A nanobody against an HPr family phosphocarrier protein

The target is an HPr family phosphocarrier protein from Bacillaceae, possibly a single domain of it. All structures and changes in binding described here are computed, not measured.

Target sequence: MEKEIVNKDKTKVIKALRKKGEKIFQMIRKNIVVQHKRGLQAQVAAEFVRTTSLFTSDISILKEGKIVSGKSIMGVMCLAIRKGEGITLIADGIDEQKAIGILDEFLS

Starting nanobody, numbered sequentially along its chain: QVQLQESGGGLVQAGGSLRLSCAASGTGYFILAQGWYRQAPGKEREFVATIRISGRTRYADSVKGRFTISRDNAKNTVYLQMNSLKPEDTAVYYCAVLAIKLGGGGEMYIYWGQGTQVTVSS

Predicted complex (target, then binder):
Amino acid sequence: MEKEIVNKDKTKVIKALRKKGEKIFQMIRKNIVVQHKRGLQAQVAAEFVRTTSLFTSDISILKEGKIVSGKSIMGVMCLAIRKGEGITLIADGIDEQKAIGILDEFLS
Amino acid sequence: QVQLQESGGGLVQAGGSLRLSCAASGTGYFILAQGWYRQAPGKEREFVATIRISGRTRYADSVKGRFTISRDNAKNTVYLQMNSLKPEDTAVYYCAVLAIKLGGGGEMYIYWGQGTQVTVSS
Repeated sequence: MEKEIVNKDKTKVIKALRKKGEKIFQMIRKNIVVQHKRGLQAQVAAEFVRTTSLFTSDISILKEGKIVSGKSIMGVMCLAIRKGEGITLIADGIDEQKAIGILDEFLS
Repeated sequence: QVQLQESGGGLVQAGGSLRLSCAASGTGYFILAQGWYRQAPGKEREFVATIRISGRTRYADSVKGRFTISRDNAKNTVYLQMNSLKPEDTAVYYCAVLAIKLGGGGEMYIYWGQGTQVTVSS
């Protein structure tokens, strides 16, 4: 997903950078409602972190104003994510699209 | 909204060093990445360096080995240490921040500083 740009009178510069194909802060975000019946806690969180650790991309999870590394078991557990709750996954790296796709499927 | 304050630019002889600073402030956002860009007269703004919240860094090929980006989390400030400066490094250097809005739909924005002039004389 392309990022939205909000800055005083900088829209022209951002378009020029995108047109050159050099992306300065390229990363992917996806909003997900967690459907896993146990949410993302305990063993499910451990399995999730094992999965995120397979990707070279940095993985972040945003929930209700808190953000943690998706590769940190302690960070993931601290969010106390339950079934039905909304989170934002952020992937940043060469395999970011693959990571988002697999993690979205994991949380379905 | 995020506000950025750049400092540290100036005039230096070729081979010299400068350290740029960019302090970020604001509420309602979480900063995911910070970086430096530069624009020479008559040229397009170009990427110099970025650092992610994870600590992972990236550099333009033209500055690898000479420039180092770093961050002080306590001060929410990013630095660009520029060593072995060349006349070709002469440009206005802009701080940029990628932020995600808290309490919304996960909207992400880029904020730009006003720029600081770096001039490298032969």

The starting design sits across the target's strands and adjoining loops. Binder A33, A96, L98 and I110 gather around target F25, while L32, L98 and M108 meet target M27. In CDR2, R52 and R56 reach an acidic patch formed by target D58 and D92. The backbone of CDR3 hydrogen-bonds to target R29 and N31, and framework Y37 and F47 rest against target I24. Each mutant is compared with the parent sequence, the best design up to that point.

1. The first mutant combines R56H and L98D. Binder R56 forms salt bridges with target D58 and D92, and L98 lies against target F25 and M27. In this mutant, binding is predicted to be weaker than in the parent sequence. No reliable pose emerges. Losing a positive charge at the acidic patch and placing aspartate by hydrophobic residues could both hurt.

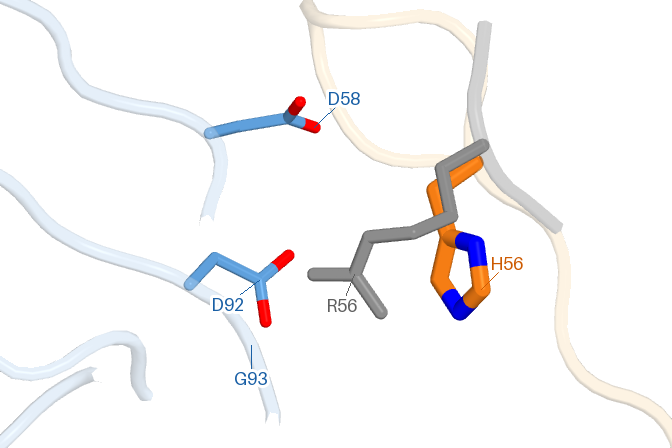
R56H near target D58, D92 and G93, with the old side chain gray, the new one orange and target residues blue. Each close-up shows one of several predicted models, with close polar atoms joined by dashes; the text follows the consensus of the predictions, so the two can differ.

2. R52E comes with G106R. Binder R52 touches target F25 and M27 and pairs with D92, while the G106 backbone hydrogen-bonds to target R29. The pair makes a weaker predicted binder, with no dependable pose. Each substitution may bring like charges together, at target D92 and R29 respectively.

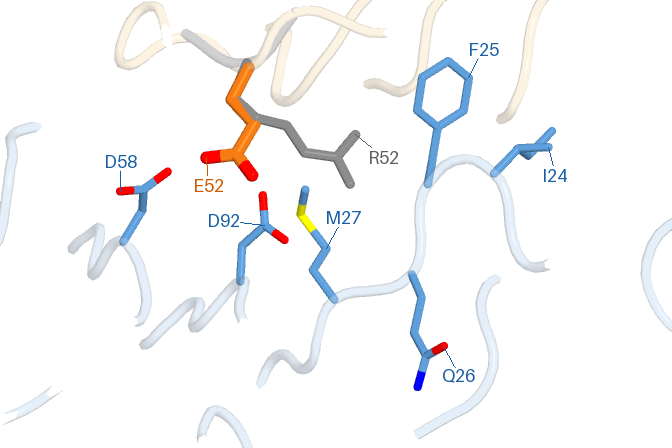
R52E, laid onto the parent's pose, near target F25, M27, D58 and D92.

3. T50F enlarges a CDR2 residue that only grazes target I24 and F25. Its computed effect on binding is unfavorable. The pose is uncertain, but there may be too little room for a ring.

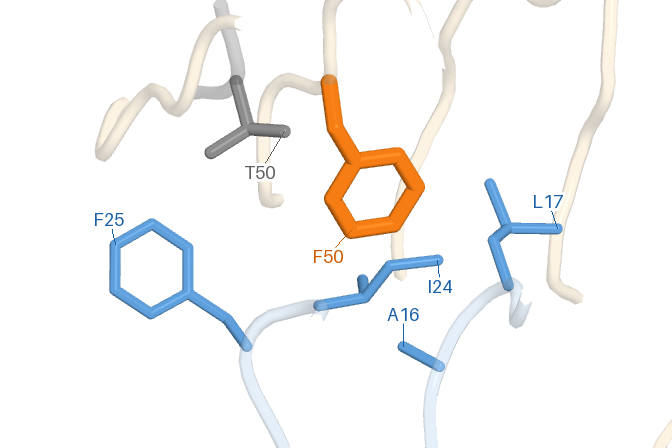
T50F near target A16, L17, I24 and F25.

4. L98R replaces the CDR3 leucine lying against target F25 and M27. With it in place, the binder is predicted to outbind the parent sequence, and L98R is kept. R98 retains both contacts and adds a salt bridge to target E2, probably because its long stem can pack while its charged tip reaches outward. The pose shifts, bringing binder R45 against target L17 and parting L32 from target I90.

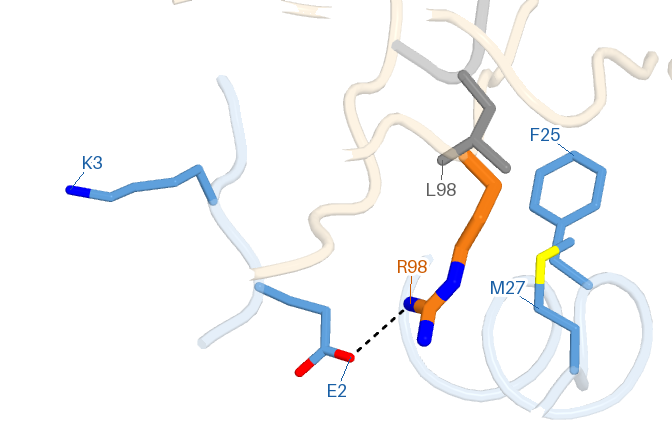
L98R near target E2, K3, F25 and M27.

5. A96F changes a small CDR3 residue touching target F25. Modelled binding is far weaker than in the parent sequence, and no pose is trustworthy. The ring probably crowds the space that F25 occupies.

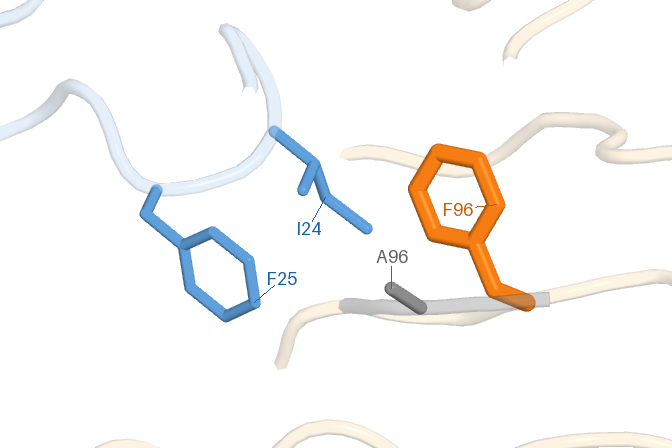
A96F near target I24 and F25.

6. R56T replaces the CDR2 arginine that pairs with target D58 and D92 and hydrogen-bonds to the D92 backbone. The result is a much weaker predicted binder, without a settled pose. Threonine is short and neutral, so this lone substitution suggests that arginine's reach and charge matter here.

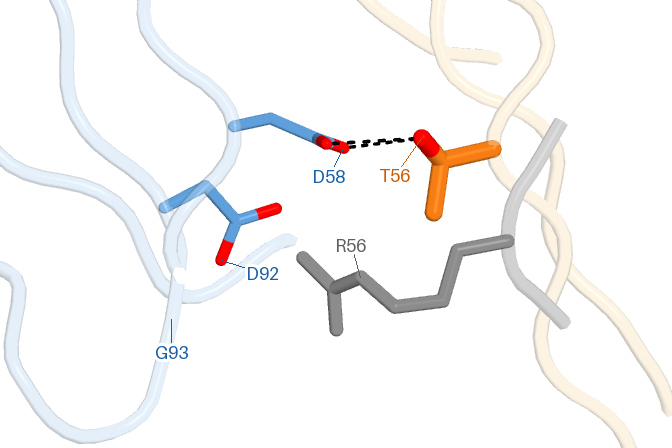
R56T near target D58, D92 and G93.

7. T50S comes with I100N. Binder T50 now rests against target I24, and I100 against target L62 and I90. Their computed effect is strongly unfavorable, and the binder cannot be placed reliably. Both remove nonpolar surface from hydrophobic contacts, so either could be responsible.

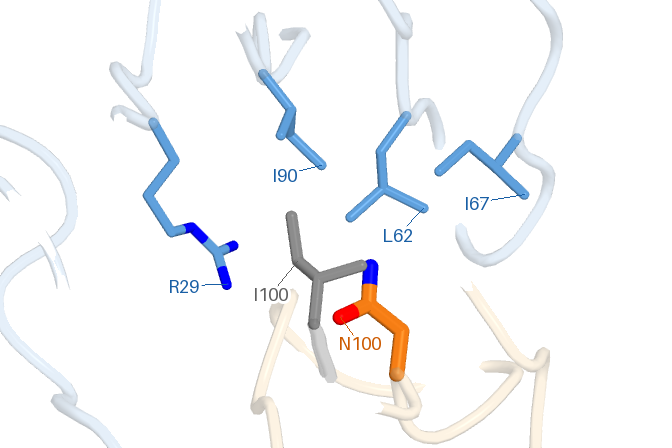
I100N near target R29, L62, I67 and I90.

8. E107Y alters a CDR3 residue that just brushes target M1. With it, the binder is expected to underperform the parent sequence badly. There is no credible pose, and so slight an original contact does not explain the loss.

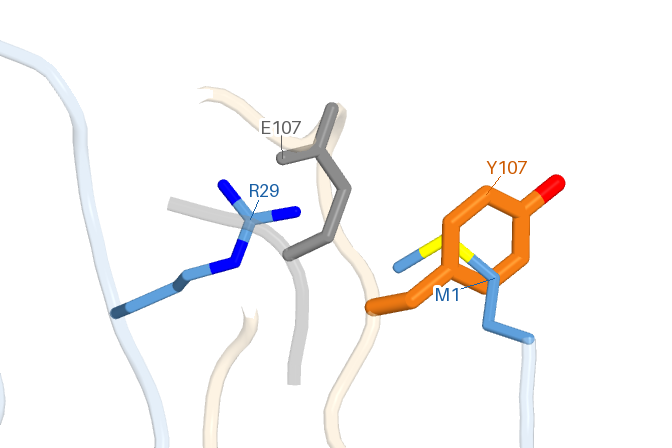
E107Y, laid onto the parent's pose, near target M1 and R29.

9. L102T and Y109S change CDR3 residues touching target G65 and K3, respectively. Predicted binding is stronger than in the parent sequence, and both carry forward. T102 only skims G65, S109 has no lasting contact, and the R98 bridge to target E2 and R52 contact with target F25 disappear. However, binder F30 gains target L62, G65 and K66, so the smaller residues may let CDR1 settle closer.

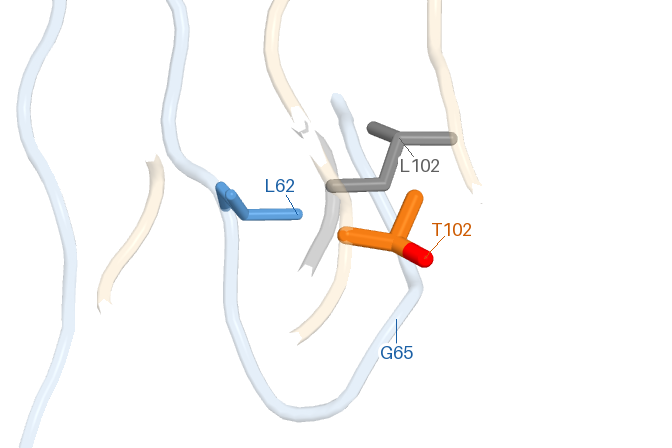
L102T near target L62 and G65.

10. F30E is paired with R56N. Binder F30 covers target L62, G65, K66 and I67, and R56 bridges target D58 and D92. This is a far weaker predicted binder. E30 keeps only I67, and N56 only a hydrogen bond to D58. New contacts, binder E44 with target K20 and I53 with target I67, apparently cannot replace the ring and the arginine.

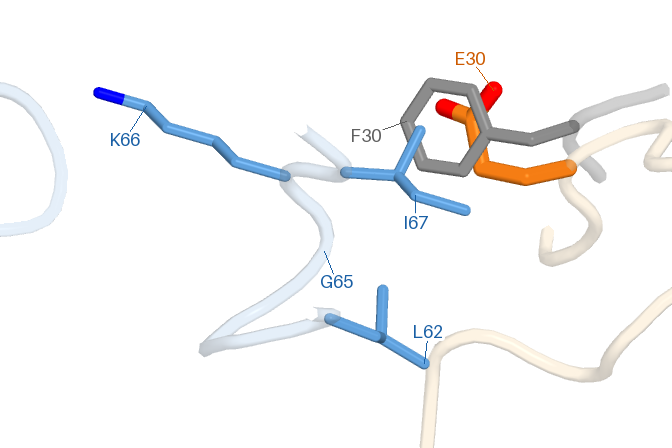
F30E near target L62, G65, K66 and I67.

11. This mutant carries F30I, Q34S, I53L and R98E. Binder F30 covers the target's L62 to I67 patch, Q34 grazes F25, I53 grazes D58, S60 and I67, and R98 lies against F25 and M27. The modelled effect is unfavorable. I30 keeps only I67 and E98 only F25, while S34 still grazes F25 and L53 meets I67. The lost coverage at 30 and 98 plausibly outweighs gains elsewhere, including framework contacts with target V13 and L17.

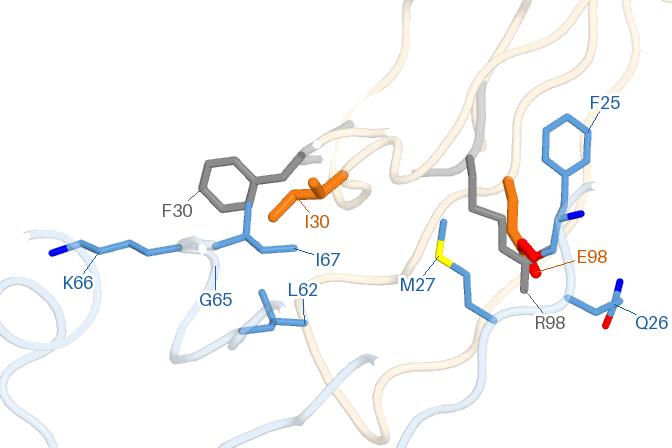
F30I and R98E near target F25, M27, L62, G65, K66 and I67.

12. L32V, A96L, T102V and G106Q arrive together. Binder L32 touches target M27, A96 touches F25, T102 skims G65, and the G106 backbone bonds to R29. The mutant is predicted to fall far short of the parent sequence, with its pose unresolved. Crowding at 96 would fit the A96F result, though no substitution is isolated here.

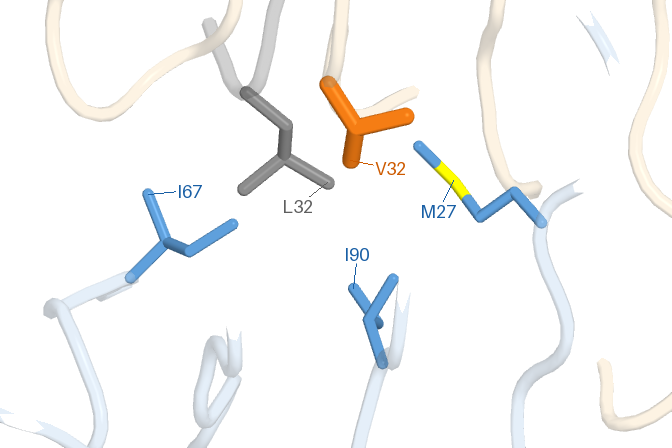
L32V near target M27, I67 and I90.

13. Next come Q34S, T57I, G106N and I110D. Binder Q34 grazes target F25, T57 has no lasting contact, the G106 backbone bonds to R29, and I110 touches F25. Computed binding is stronger than in the parent sequence, and all four are kept. N106 preserves the backbone bond, touches target L62 and hydrogen-bonds to T88, which may help anchor CDR3. D110 moves against target I24, while S34 and I57 change little. Binder I53 gains target I67, but F47 and R52 lose their contacts with I24.

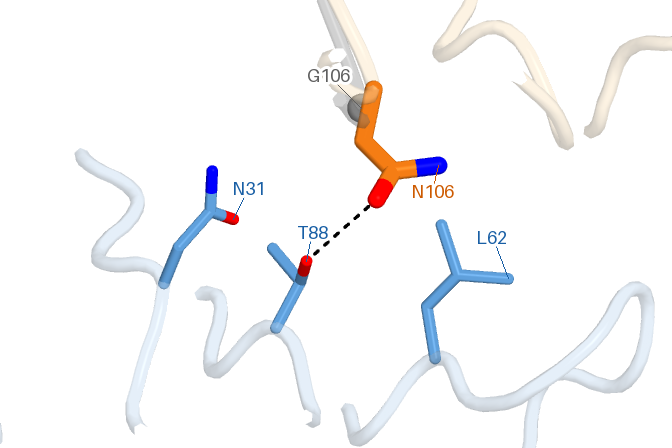
G106N near target N31, L62 and T88.

14. This mutant combines F30N, L32I, G35L and R98L. Binder F30 covers the target's L62 to I67 patch, L32 touches M27 and I90, and G35 grazes F25. R98 lies against F25 and M27 and hydrogen-bonds to the F25 backbone. The combination gives a much weaker predicted binder and no reliable pose. Losing the ring, losing that hydrogen bond or crowding F25 could each contribute.

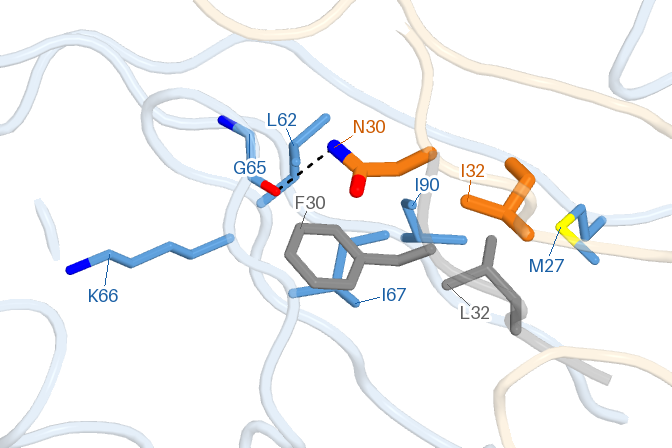
F30N and L32I near target M27, L62, G65, K66, I67 and I90.

15. L32Y, S34T, R52H and G105V are made together. Binder L32 touches target M27 and I90, S34 grazes F25, R52 pairs with D92, and G105 brushes R29 and N31. The predicted effect is strongly unfavorable, leaving the pose in doubt. Histidine probably cannot sustain the salt bridge, and tyrosine may be too bulky at 32.

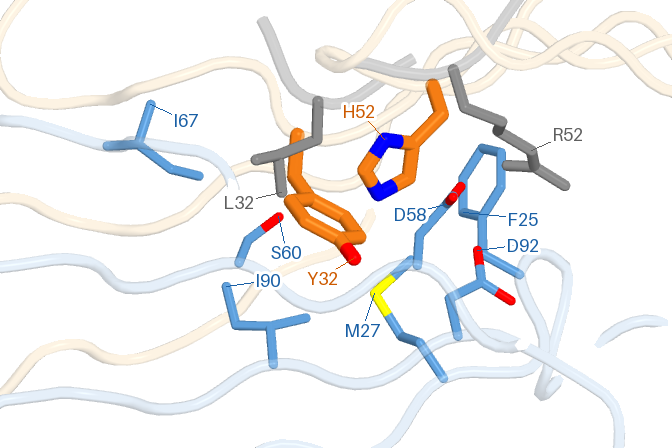
R52H and L32Y near target F25, M27, D58, I90 and D92.

16. S34I and G35K enlarge neighboring CDR1 residues that lightly touch target F25. With them, the binder is expected to bind far less well than the parent sequence. No convincing pose appears, perhaps because space beside F25 is tight.

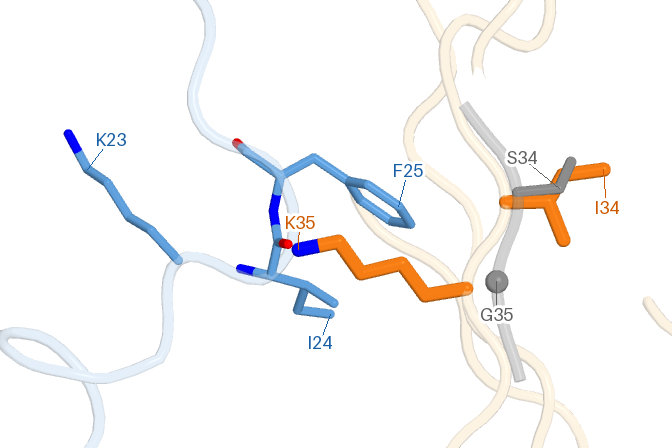
G35K and S34I, laid onto the parent's pose, near target K23, I24 and F25.

17. Y29F, A99I and G105D come together. Binder Y29 and A99 have no lasting target contact, and G105 brushes target R29 and N31. Predicted binding is far stronger than in the parent sequence, and all three are kept. F29 and I99 stay off the target, while the D105 backbone hydrogen-bonds to N31. Binder A96 and D110 gain contacts with target I24, and N106 packs against T88. Better-supported loops might explain the gain, but no single substitution can take the credit.

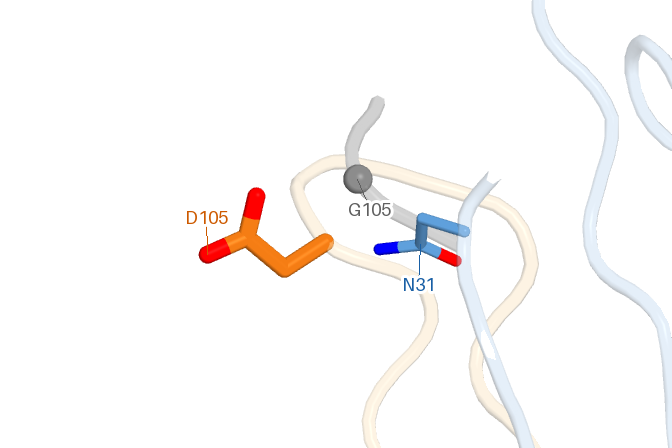
G105D near target N31.

This last mutant is the best overall, with a confidently modelled interface and far stronger predicted binding than the start. It carries Y29F, Q34S, T57I, L98R, A99I, L102T, G105D, G106N, Y109S and I110D.

Final sequence: QVQLQESGGGLVQAGGSLRLSCAASGTGFFILASGWYRQAPGKEREFVATIRISGRIRYADSVKGRFTISRDNAKNTVYLQMNSLKPEDTAVYYCAVRIIKTGGDNEMSDYWGQGTQVTVSS

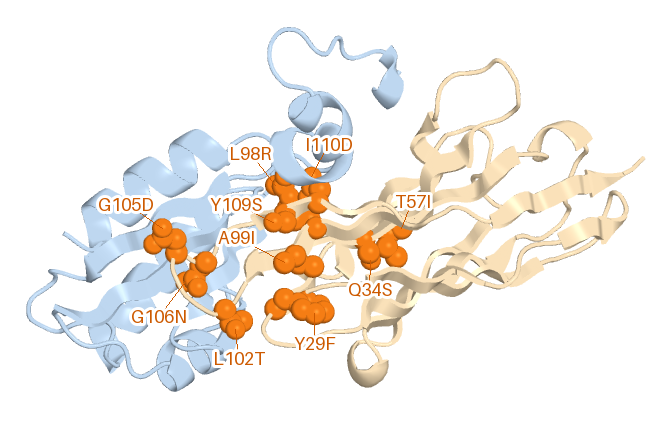
The final complex, with the target pale blue, the binder pale orange and side chains that differ from the start as orange spheres.

The predictions favor a binder that meets the target's acidic D58 and D92 with arginines at 56 and, less directly shown, 52. Around target I24, F25 and M27, they favor small residues at binder 34, 35, 50 and 96, with arginine at 98 supplying both packing and a hydrogen bond. The hydrophobic surface of target M27, L62, I67 and I90 appears to suit binder F30, L32 and I100. Along target R29, N31 and T88, the preferred design offers hydrogen bonds from D105 and N106. Evidence for many of these positions comes only from combined substitutions. The clearest things to avoid, each predicted to hurt on its own, are phenylalanine at binder 50 or 96, threonine in place of R56, and tyrosine in place of E107.